How does a protein take hold of an exposed β-strand? The backbone offers hydrogen bonds, but almost any other strand could answer them, so a specific fit has to come from side chains. Here those side chains had to suit a mixed surface of small hydrophobic groups, polar groups and a few acids. The target was an anti-sigma factor antagonist from Thermomonosporaceae, with this sequence: MNTTYTAEGHIDAHPQVVLSVAHGPGGAIATLQGDLDVATAPALREGLLALLRPGLRLLVLDLSRLWFCDAAGVSVLLGTRRRATLLHIPLRLAAPRSRVAKILEVTGADCGFMIYSTLPEALALPLPPTLGPDRHRALCAG

The starting design was a minibinder of 65 residues: PYELHEYLRILRYRTEPAARAAAAREAEEVRRELGLGPRDRLRAAIHRQDDGTFRVEIRARRLPQ

Here is the predicted structure of the unmutated complex.
């Protein structure tokens, strides 16, 4: 049934986005499920920024269940990166689906992120002691 | 060994009464699904959007075990 219009107030009975955060010895894994867009961005921005506290050793954003991301979503990810950089917290993106990977590429935002094909890869790599974003940018410029 | 500590669920409804009913229902569901105890935190919030719809946010935080 379309909800439009019985419109008892159900636009969407399913969650538009879920953020789940698990902590372990290497840091935190934040799993995003659903859509990151103008409707969900404010709450997700708030939720992601709250994870970035001094002392967090690593934040991995698991994007494997993020089905959609628009320009508002890219802005949230960039803001998360900016806060992580200010606090010296390494930030890794894991397993973006093709649609999400495409918007990151088209906007150029991917050049500023450490992006891994799978979550295990994002969790397995050691933290670079002094490597800056310049090496990552050089690879993206190719 | 990664343990769930924090959870956020977002839904959208056309009217405030539906959002309020949903907030209560969804909060209870999240509490049950995550097995939240009395010391764990759970909060439901409703935000009116510019387009007249209502965003329901369910936030939960578990103490580490």
């Amino acid at each position: 049934m379309n909800t439009t219009y019985t419109a008892e107030g159900h636009i969407d009975a399913h969650p538009q986005v879920v953020l789940s955060v698990a902590h372990g010895p290497g840091g935190a894994i934040a799993t995003l499920q659903g859509d990151l867009d103008v409707a969900t961005a404010p709450a997700l921005r708030e939720g992601l920024l709250a994870l970035l506290r001094p002392g967090l050793r690593l934040l991995v954003l698991d994007l494997s269940r993020l089905w959609f991301c628009d320009a508002a979503g890219v802005s949230v990810l960039l803001g998360t990166r900016r806060r992580a950089t200010l606090l010296h917290i390494p930030l890794r993106l894991a397993a973006p689906r093709s649609r999400v990977a495409k918007i990151l590429e088209v906007t150029g935002a991917d050049c500023g992120f450490m992006i891994y094909s799978t979550l295990p890869e994002a969790l397995a790599l050691p933290l670079p002691p002094t490597l800056g974003p310049d090496r990552h940018r050089a690879l993206c410029a190719g | 060994p990664y343990e769930l500590h924090e959870y956020l669920r977002i839904l959208r409804y056309r009217t405030e009464p539906a959002a309020r009913a949903a907030a209560a229902r969804e909060a209870e569901e999240v509490r049950r699904e995550l097995g939240l105890g009395p010391r764990d935190r759970l909060r439901a919030a409703i935000h009116r959007q510019d387009d007249g719809t209502f965003r329901v946010e369910i936030r939960a935080r578990r103490l580490p075990q």

All the structures and binding effects described here were computed, and none was measured.

In the starting model, the binder's first strand paired with the target's strand from Q16 to H23, through the backbones of binder E3, H5, E6, L8 and I10. At one end, binder Y2 lay against target A22, H23, G24 and I29. At the other, binder R14 reached a target loop around I11. From the binder's third strand, R59 formed a salt bridge with target E46. Each mutant was made from the best design so far, which we will call the parent sequence, and every swap was in the binder.

The first mutant, R9W, was predicted to destabilize the complex. Arginine had rested against target P15 and V18, and with tryptophan the binder could not be placed reliably. A rigid ring may fit poorly where a flexible chain could adapt, though there were no dependable new contacts to check that against.

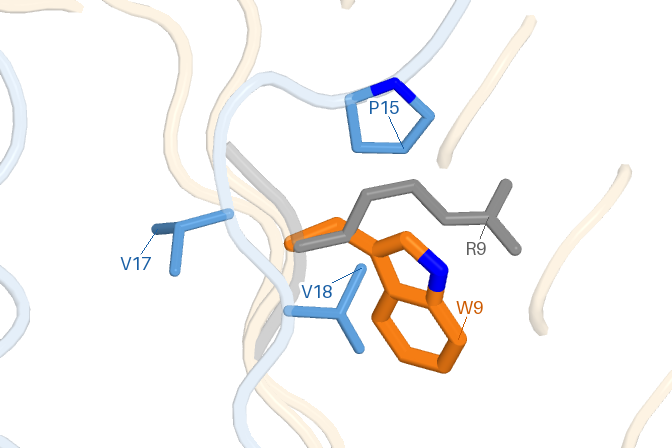
Binder swap R9W beside target P15, V17 and V18, with the old side chain gray, the new one orange and the target's residues blue. Throughout, dashed lines are the polar contacts of just the one model drawn; the text goes by what most predictions agree on, which may be fewer bonds.

The next mutant combined I10L with A18Q, and the pair was expected to hurt. On the pairing strand, leucine kept isoleucine's contacts with target V17 and T40, but lost target A43 and the backbone hydrogen bond to target Q16. Binder R9 also slipped off target P15. Position 18, in a binder helix, had no lasting contact either way, so suspicion fell on the altered branching at position 10, although neither swap was tried alone.

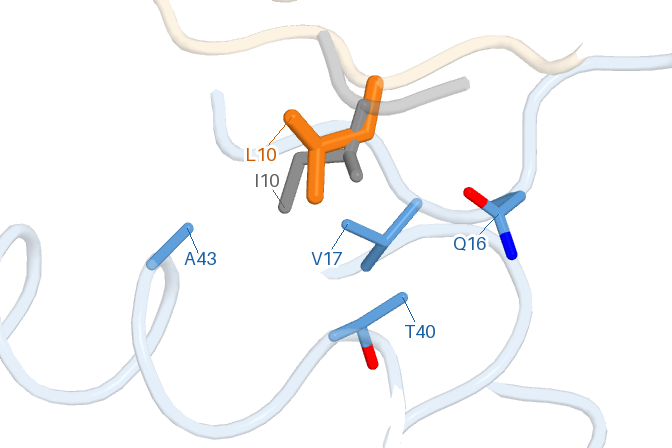
Binder swap I10L with target Q16, V17, T40 and A43.

R14H, in the loop after that strand, was predicted to be harmless but no improvement, and it was not kept. Arginine had touched target G9 and I11, while the shorter histidine reached only I11. The contact with the glycine apparently counted for little.

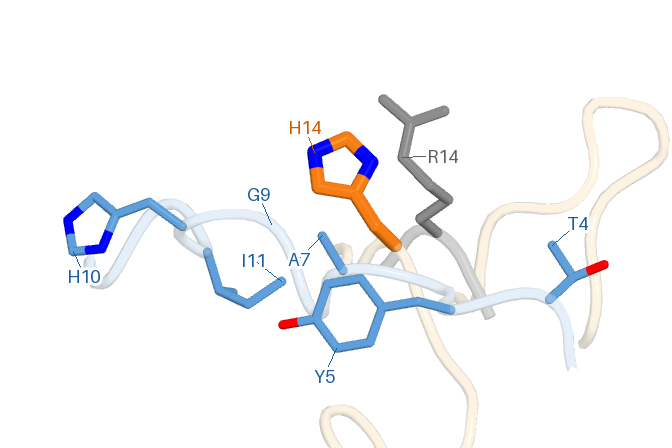
Binder swap R14H with nearby target residues, including G9, H10 and I11.

Back on the strand, L8V was expected to hurt. Leucine had spanned target L19 and A43. Valine, a carbon smaller, kept its backbone bond and packing with L19 but fell short of A43. That was the visible change, though not necessarily the cause.

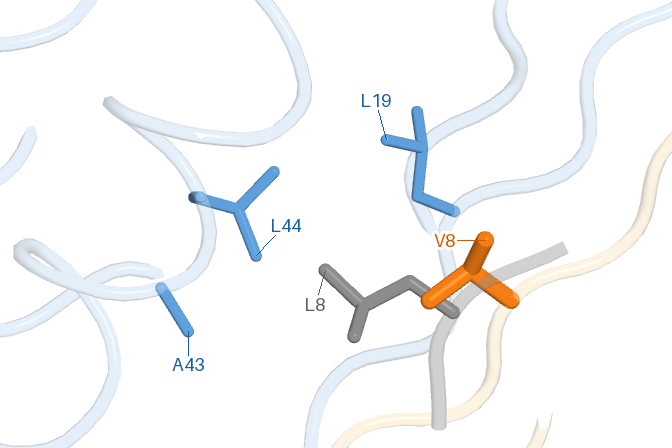
Binder swap L8V near target L19, A43 and L44.

On the binder's third strand, E57M was predicted to be harmful. Glutamate had packed against target A43, close to the negative charge of target E46. Methionine removed that apparent repulsion but only grazed A43. Whatever the charge relief was worth, it seemed not to repay the loss of the glutamate.

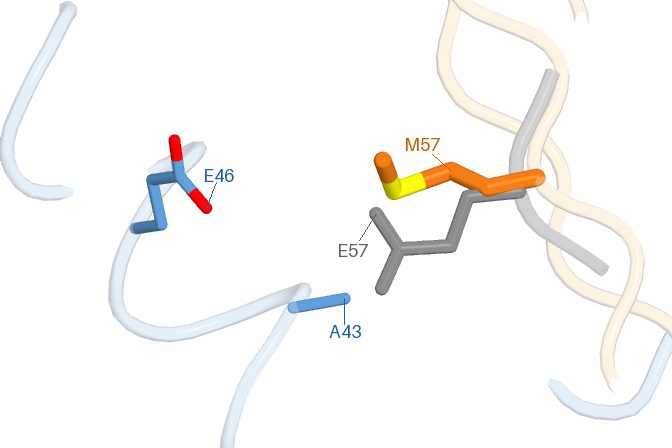
Binder swap E57M beside target A43 and E46.

With L8N, the prediction was a less stable complex. Where leucine had met target L19 and A43, the mutant gave no trustworthy arrangement at all. A small amide is costly to pull out of water and favors strands only weakly, and either property might have contributed.

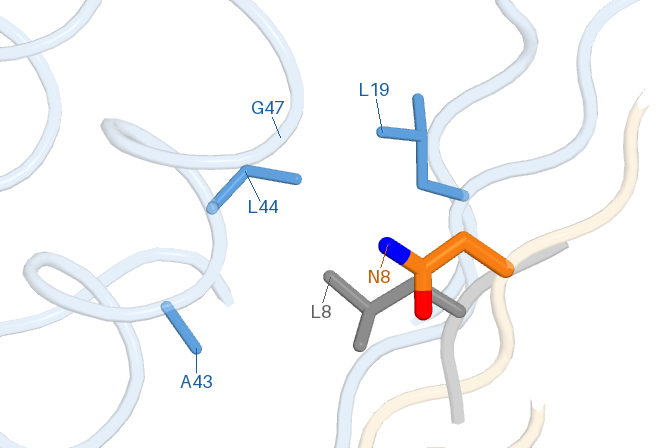
Binder swap L8N with target L19, A43, L44 and G47.

E6S, also on the pairing strand, was predicted to stabilize the complex greatly, and this mutant became the parent sequence. Serine kept the backbone hydrogen bond to target V21 but gave up glutamate's packing against it. Elsewhere, binder L4, L8 and I10 lost their packing on target S20, L19 and A43, respectively. So the contacts did not explain the gain. Perhaps a long, charged side chain had been awkward to accommodate here, and a small neutral one let the strands pair more easily.

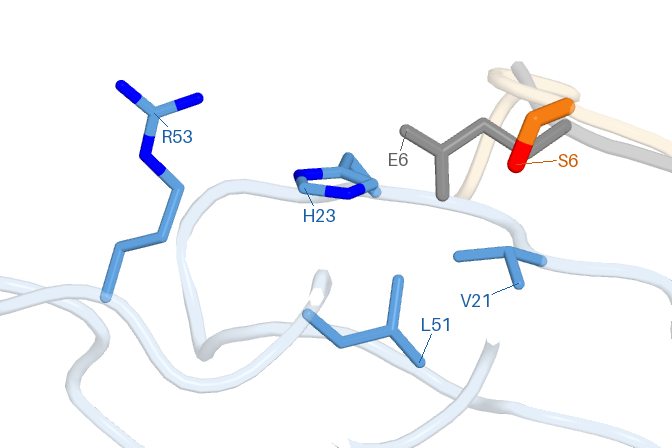
Binder swap E6S among target V21, H23, L51 and R53.

On that background, L8I was expected to make no real difference, and leucine stayed. Isoleucine held the backbone bond to target L19 and packed against that residue instead of target A43. Meanwhile binder I10 regained A43, and binder H5 settled against target V21. These rearrangements seemed to balance out.

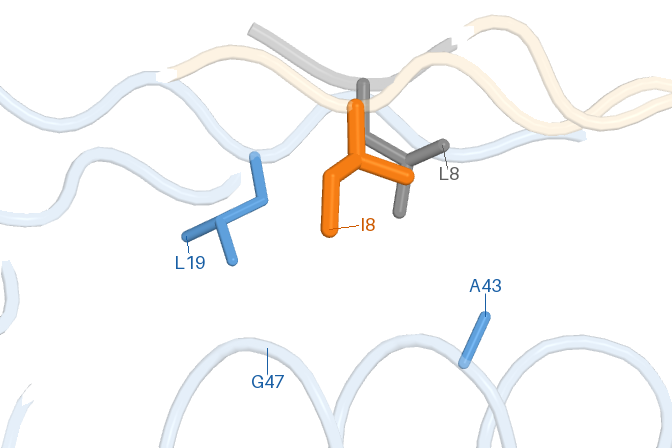
Binder swap L8I near target L19, A43 and G47.

Near the start of the strand, L4F was predicted to be very harmful. Leucine had only brushed target V21 and A22. Phenylalanine made equally faint contact with target A22, H23 and G24, and the whole binder sat differently. The ring may not have fitted the earlier arrangement, a reminder that light contact need not mean spare room.

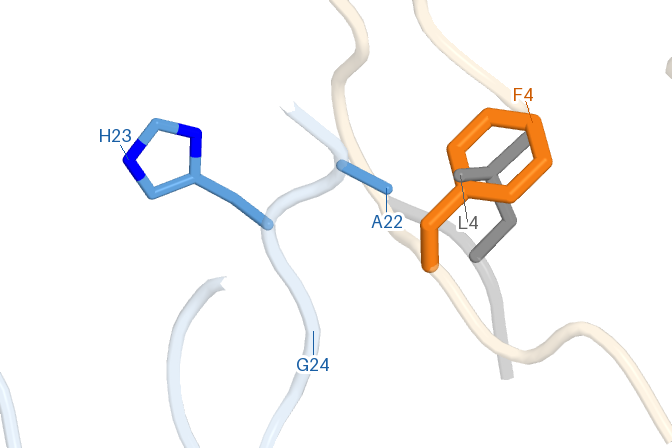
Binder swap L4F by target A22, H23 and G24, with the old binder laid onto the new pose.

Together, Y2L and H5E were expected to hurt badly. Leucine at position 2 kept target A22 and I29 but lost the tyrosine's contacts with target H23 and G24. Glutamate at position 5 preserved both the backbone bond to target V21 and the packing against H23, and binder I10 picked up target A43. Losing the broad ring was one plausible cost and adding a charge was another, but this mutant could not separate them.

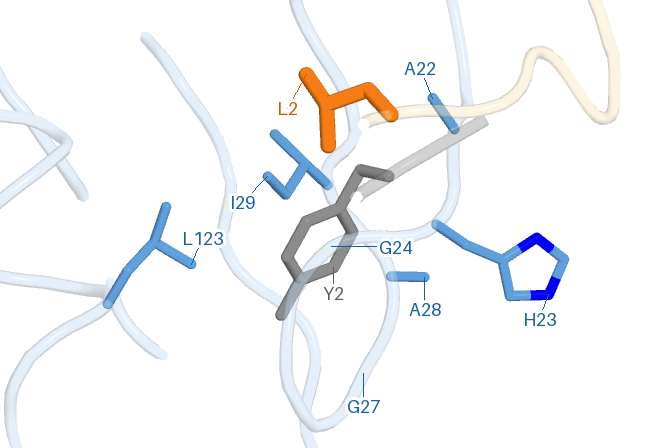
Binder swap Y2L with surrounding target residues, including A22, H23, G24 and I29.

Another double mutant, L8W with I10F, was predicted to destabilize the complex severely. The original residues had bonded to the backbone of target L19, Q16 and V17 while packing against target A43 and V17. Afterward, no convincing binding mode emerged. Side chains two positions apart on a strand point the same way, so the two rings may have overcrowded that face.

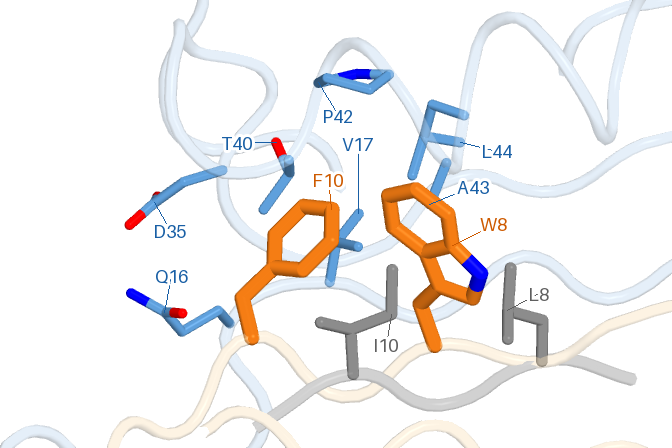
Binder swaps L8W and I10F near target V17, T40, A43 and L44, with the mutant laid onto the earlier design's pose.

At the strand's far end, L11F and Y13V jointly were predicted to do considerable harm. Phenylalanine extended leucine's contact with target P15 to target A13 and H14. Valine packed against A13, where tyrosine had merely skimmed target I11 and D12. Binder L8 and I10 gained packing too, and binder R14 formed a salt bridge with target D12. The interface looked richer, so its contacts gave no explanation for the result.

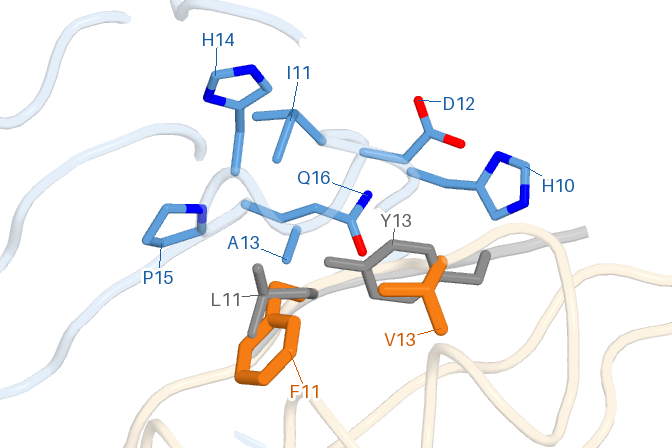
Binder swaps L11F and Y13V along the target stretch from H10 to Q16.

The charge reversal E57K was expected to hurt a great deal. In this parent sequence the glutamate only lightly touched target A43, and lysine made just a glancing contact with target E46, without a salt bridge. Both a neutral and a positive replacement had now fared worse. The glutamate may have served the binder's own structure, perhaps by steadying nearby binder R59.

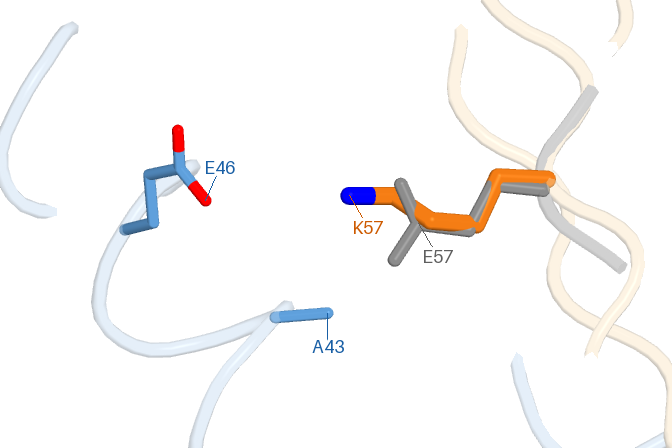
Binder swap E57K beside target A43 and E46.

In the middle of the pairing strand, Y7E was predicted to be helpful, and it joined E6S in the parent sequence. Glutamate covered target V18 and S20 as tyrosine had, and added a hydrogen bond to S20. Binder L4 regained target S20, and binder I10 regained target A43. Glutamate plausibly suited this mixed patch, with methylene groups for the valine and a carboxylate for the serine.

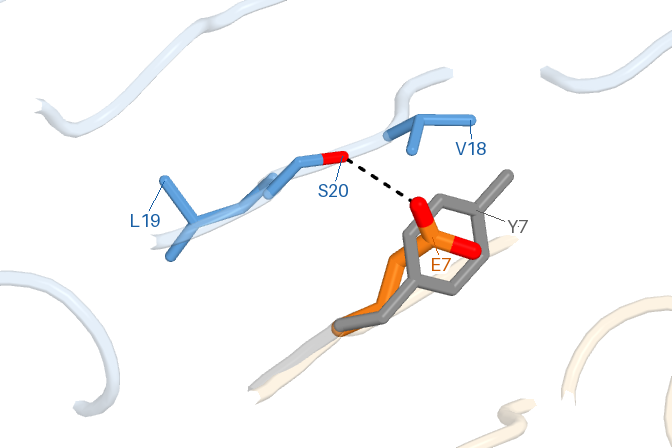
Binder swap Y7E across from target V18, L19 and S20.

At the same position, E7G was predicted to destabilize the complex sharply. Glycine lost the packing and the hydrogen bond, and scarcely reached target L19 and S20. Binder Y2 traded packing on target L123 for a hydrogen bond to the backbone of target G26, binder L8 gained target L44, and binder L4 lost target S20. The likely costs were the uncovered patch and glycine's flexibility, which makes a strand harder to hold in shape.

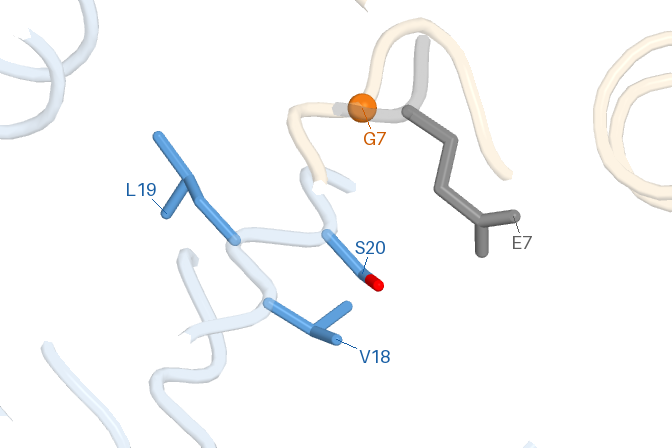
Binder swap E7G across from target V18, L19 and S20.

Combining Y2F with the reversion E7Y was expected to hurt. Phenylalanine retained all the packing at position 2 and added target A28. Tyrosine at position 7 still covered target V18 and S20, but without the hydrogen bond. Binder L4 and Y13 lost their packing on target S20 and A13, and binder R55 lost a hydrogen bond to the backbone of target A39. Given the earlier preference for glutamate at position 7, the reversion probably contributed, while the effect of Y2F remained open.

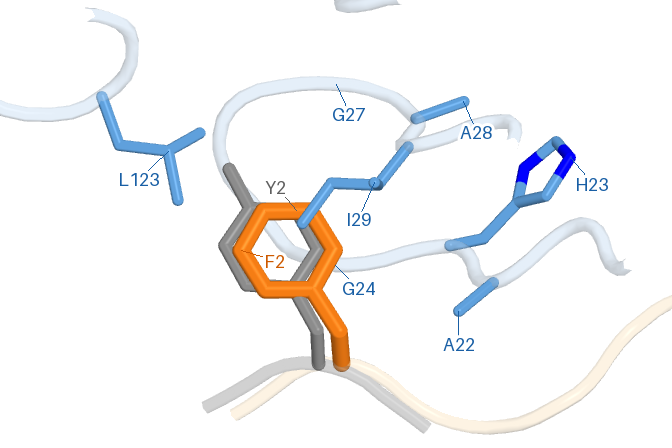
Binder swap Y2F with nearby target residues, including A22, H23, G24, A28, I29 and L123.

L8H was predicted to be harmless, with no gain to carry forward. Histidine kept the backbone bond to target L19, although both it and binder I10 came away from target A43. That contact was evidently dispensable here, so its loss was a weak explanation for the valine result. Position 8 followed no simple rule of size or polarity, and its swaps had been tried on different parent sequences.

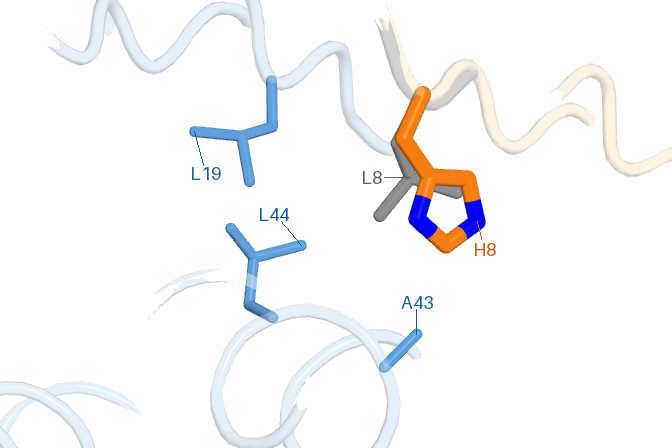
Binder swap L8H near target L19, A43 and L44.

The mutant carrying H5T and Y13M was predicted to stabilize the complex, and both swaps were kept. Threonine preserved histidine's backbone bond to target V21 and its packing on target H23, then added hydrogen bonds to the V21 backbone and to H23. Methionine kept tyrosine's contact with target D12 but lost target A13. Binder Y2 also left target L123, and binder E7 lost its hydrogen bond to target S20, so that bond was not indispensable. Threonine favors strands and holds a hydroxyl close to the backbone, which made it an attractive explanation, but the credit belonged to the pair.

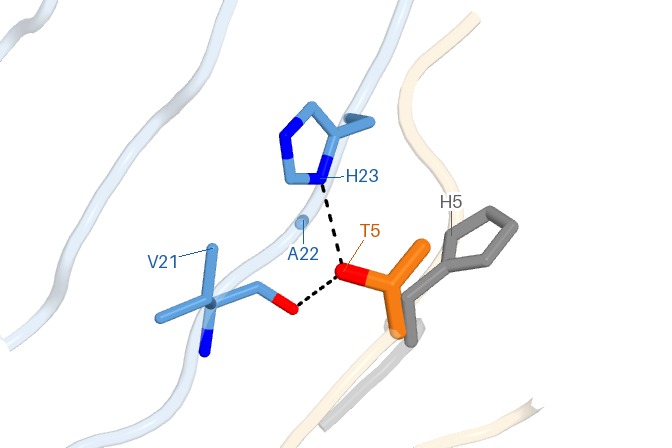
Binder swap H5T beside target V21, A22 and H23.

That mutant was the best design overall. It carried H5T, E6S, Y7E and Y13M, had a confidently modelled interface, and was predicted to form a far more stable complex than the starting design. Its sequence was: PYELTSELRILRMRTEPAARAAAAREAEEVRRELGLGPRDRLRAAIHRQDDGTFRVEIRARRLPQ

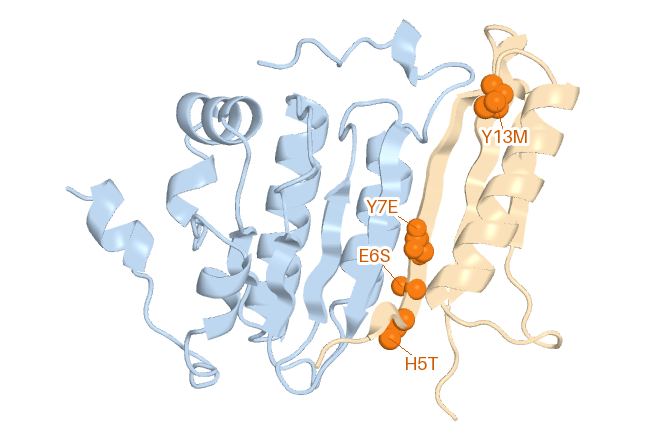
The whole final complex, with the target pale blue, the binder pale orange and the side chains that differ from the start as orange spheres.

So what did this target want from a binder? The predictions favored a strand paired along target Q16 to H23 through binder positions 3, 5, 6, 8 and 10, with binder R12 continuing the backbone bonding to target D12. Binder Y2 covered the patch around target I29, while binder R14 and R59 made salt bridges with target D12 and E46.

Along the binder's strand, the clearest preferences were a small, neutral serine at position 6 and glutamate at position 7, facing target V18 and S20. A hydrogen-bonding threonine at binder position 5 was favored together with a flexible methionine at 13. The best models kept leucine at 4 and 11, arginine at 9 and isoleucine at 10. Position 8 accepted leucine, isoleucine or histidine, while valine and asparagine fared worse.

The predictions argued against glycine at binder position 7, against large rings at 4, at 9, or at 8 and 10 together, and against replacing binder E57 merely because a like charge sat nearby. Above all, they favored side chains that seemed to let the two strands lie comfortably together, even when that meant fewer contacts.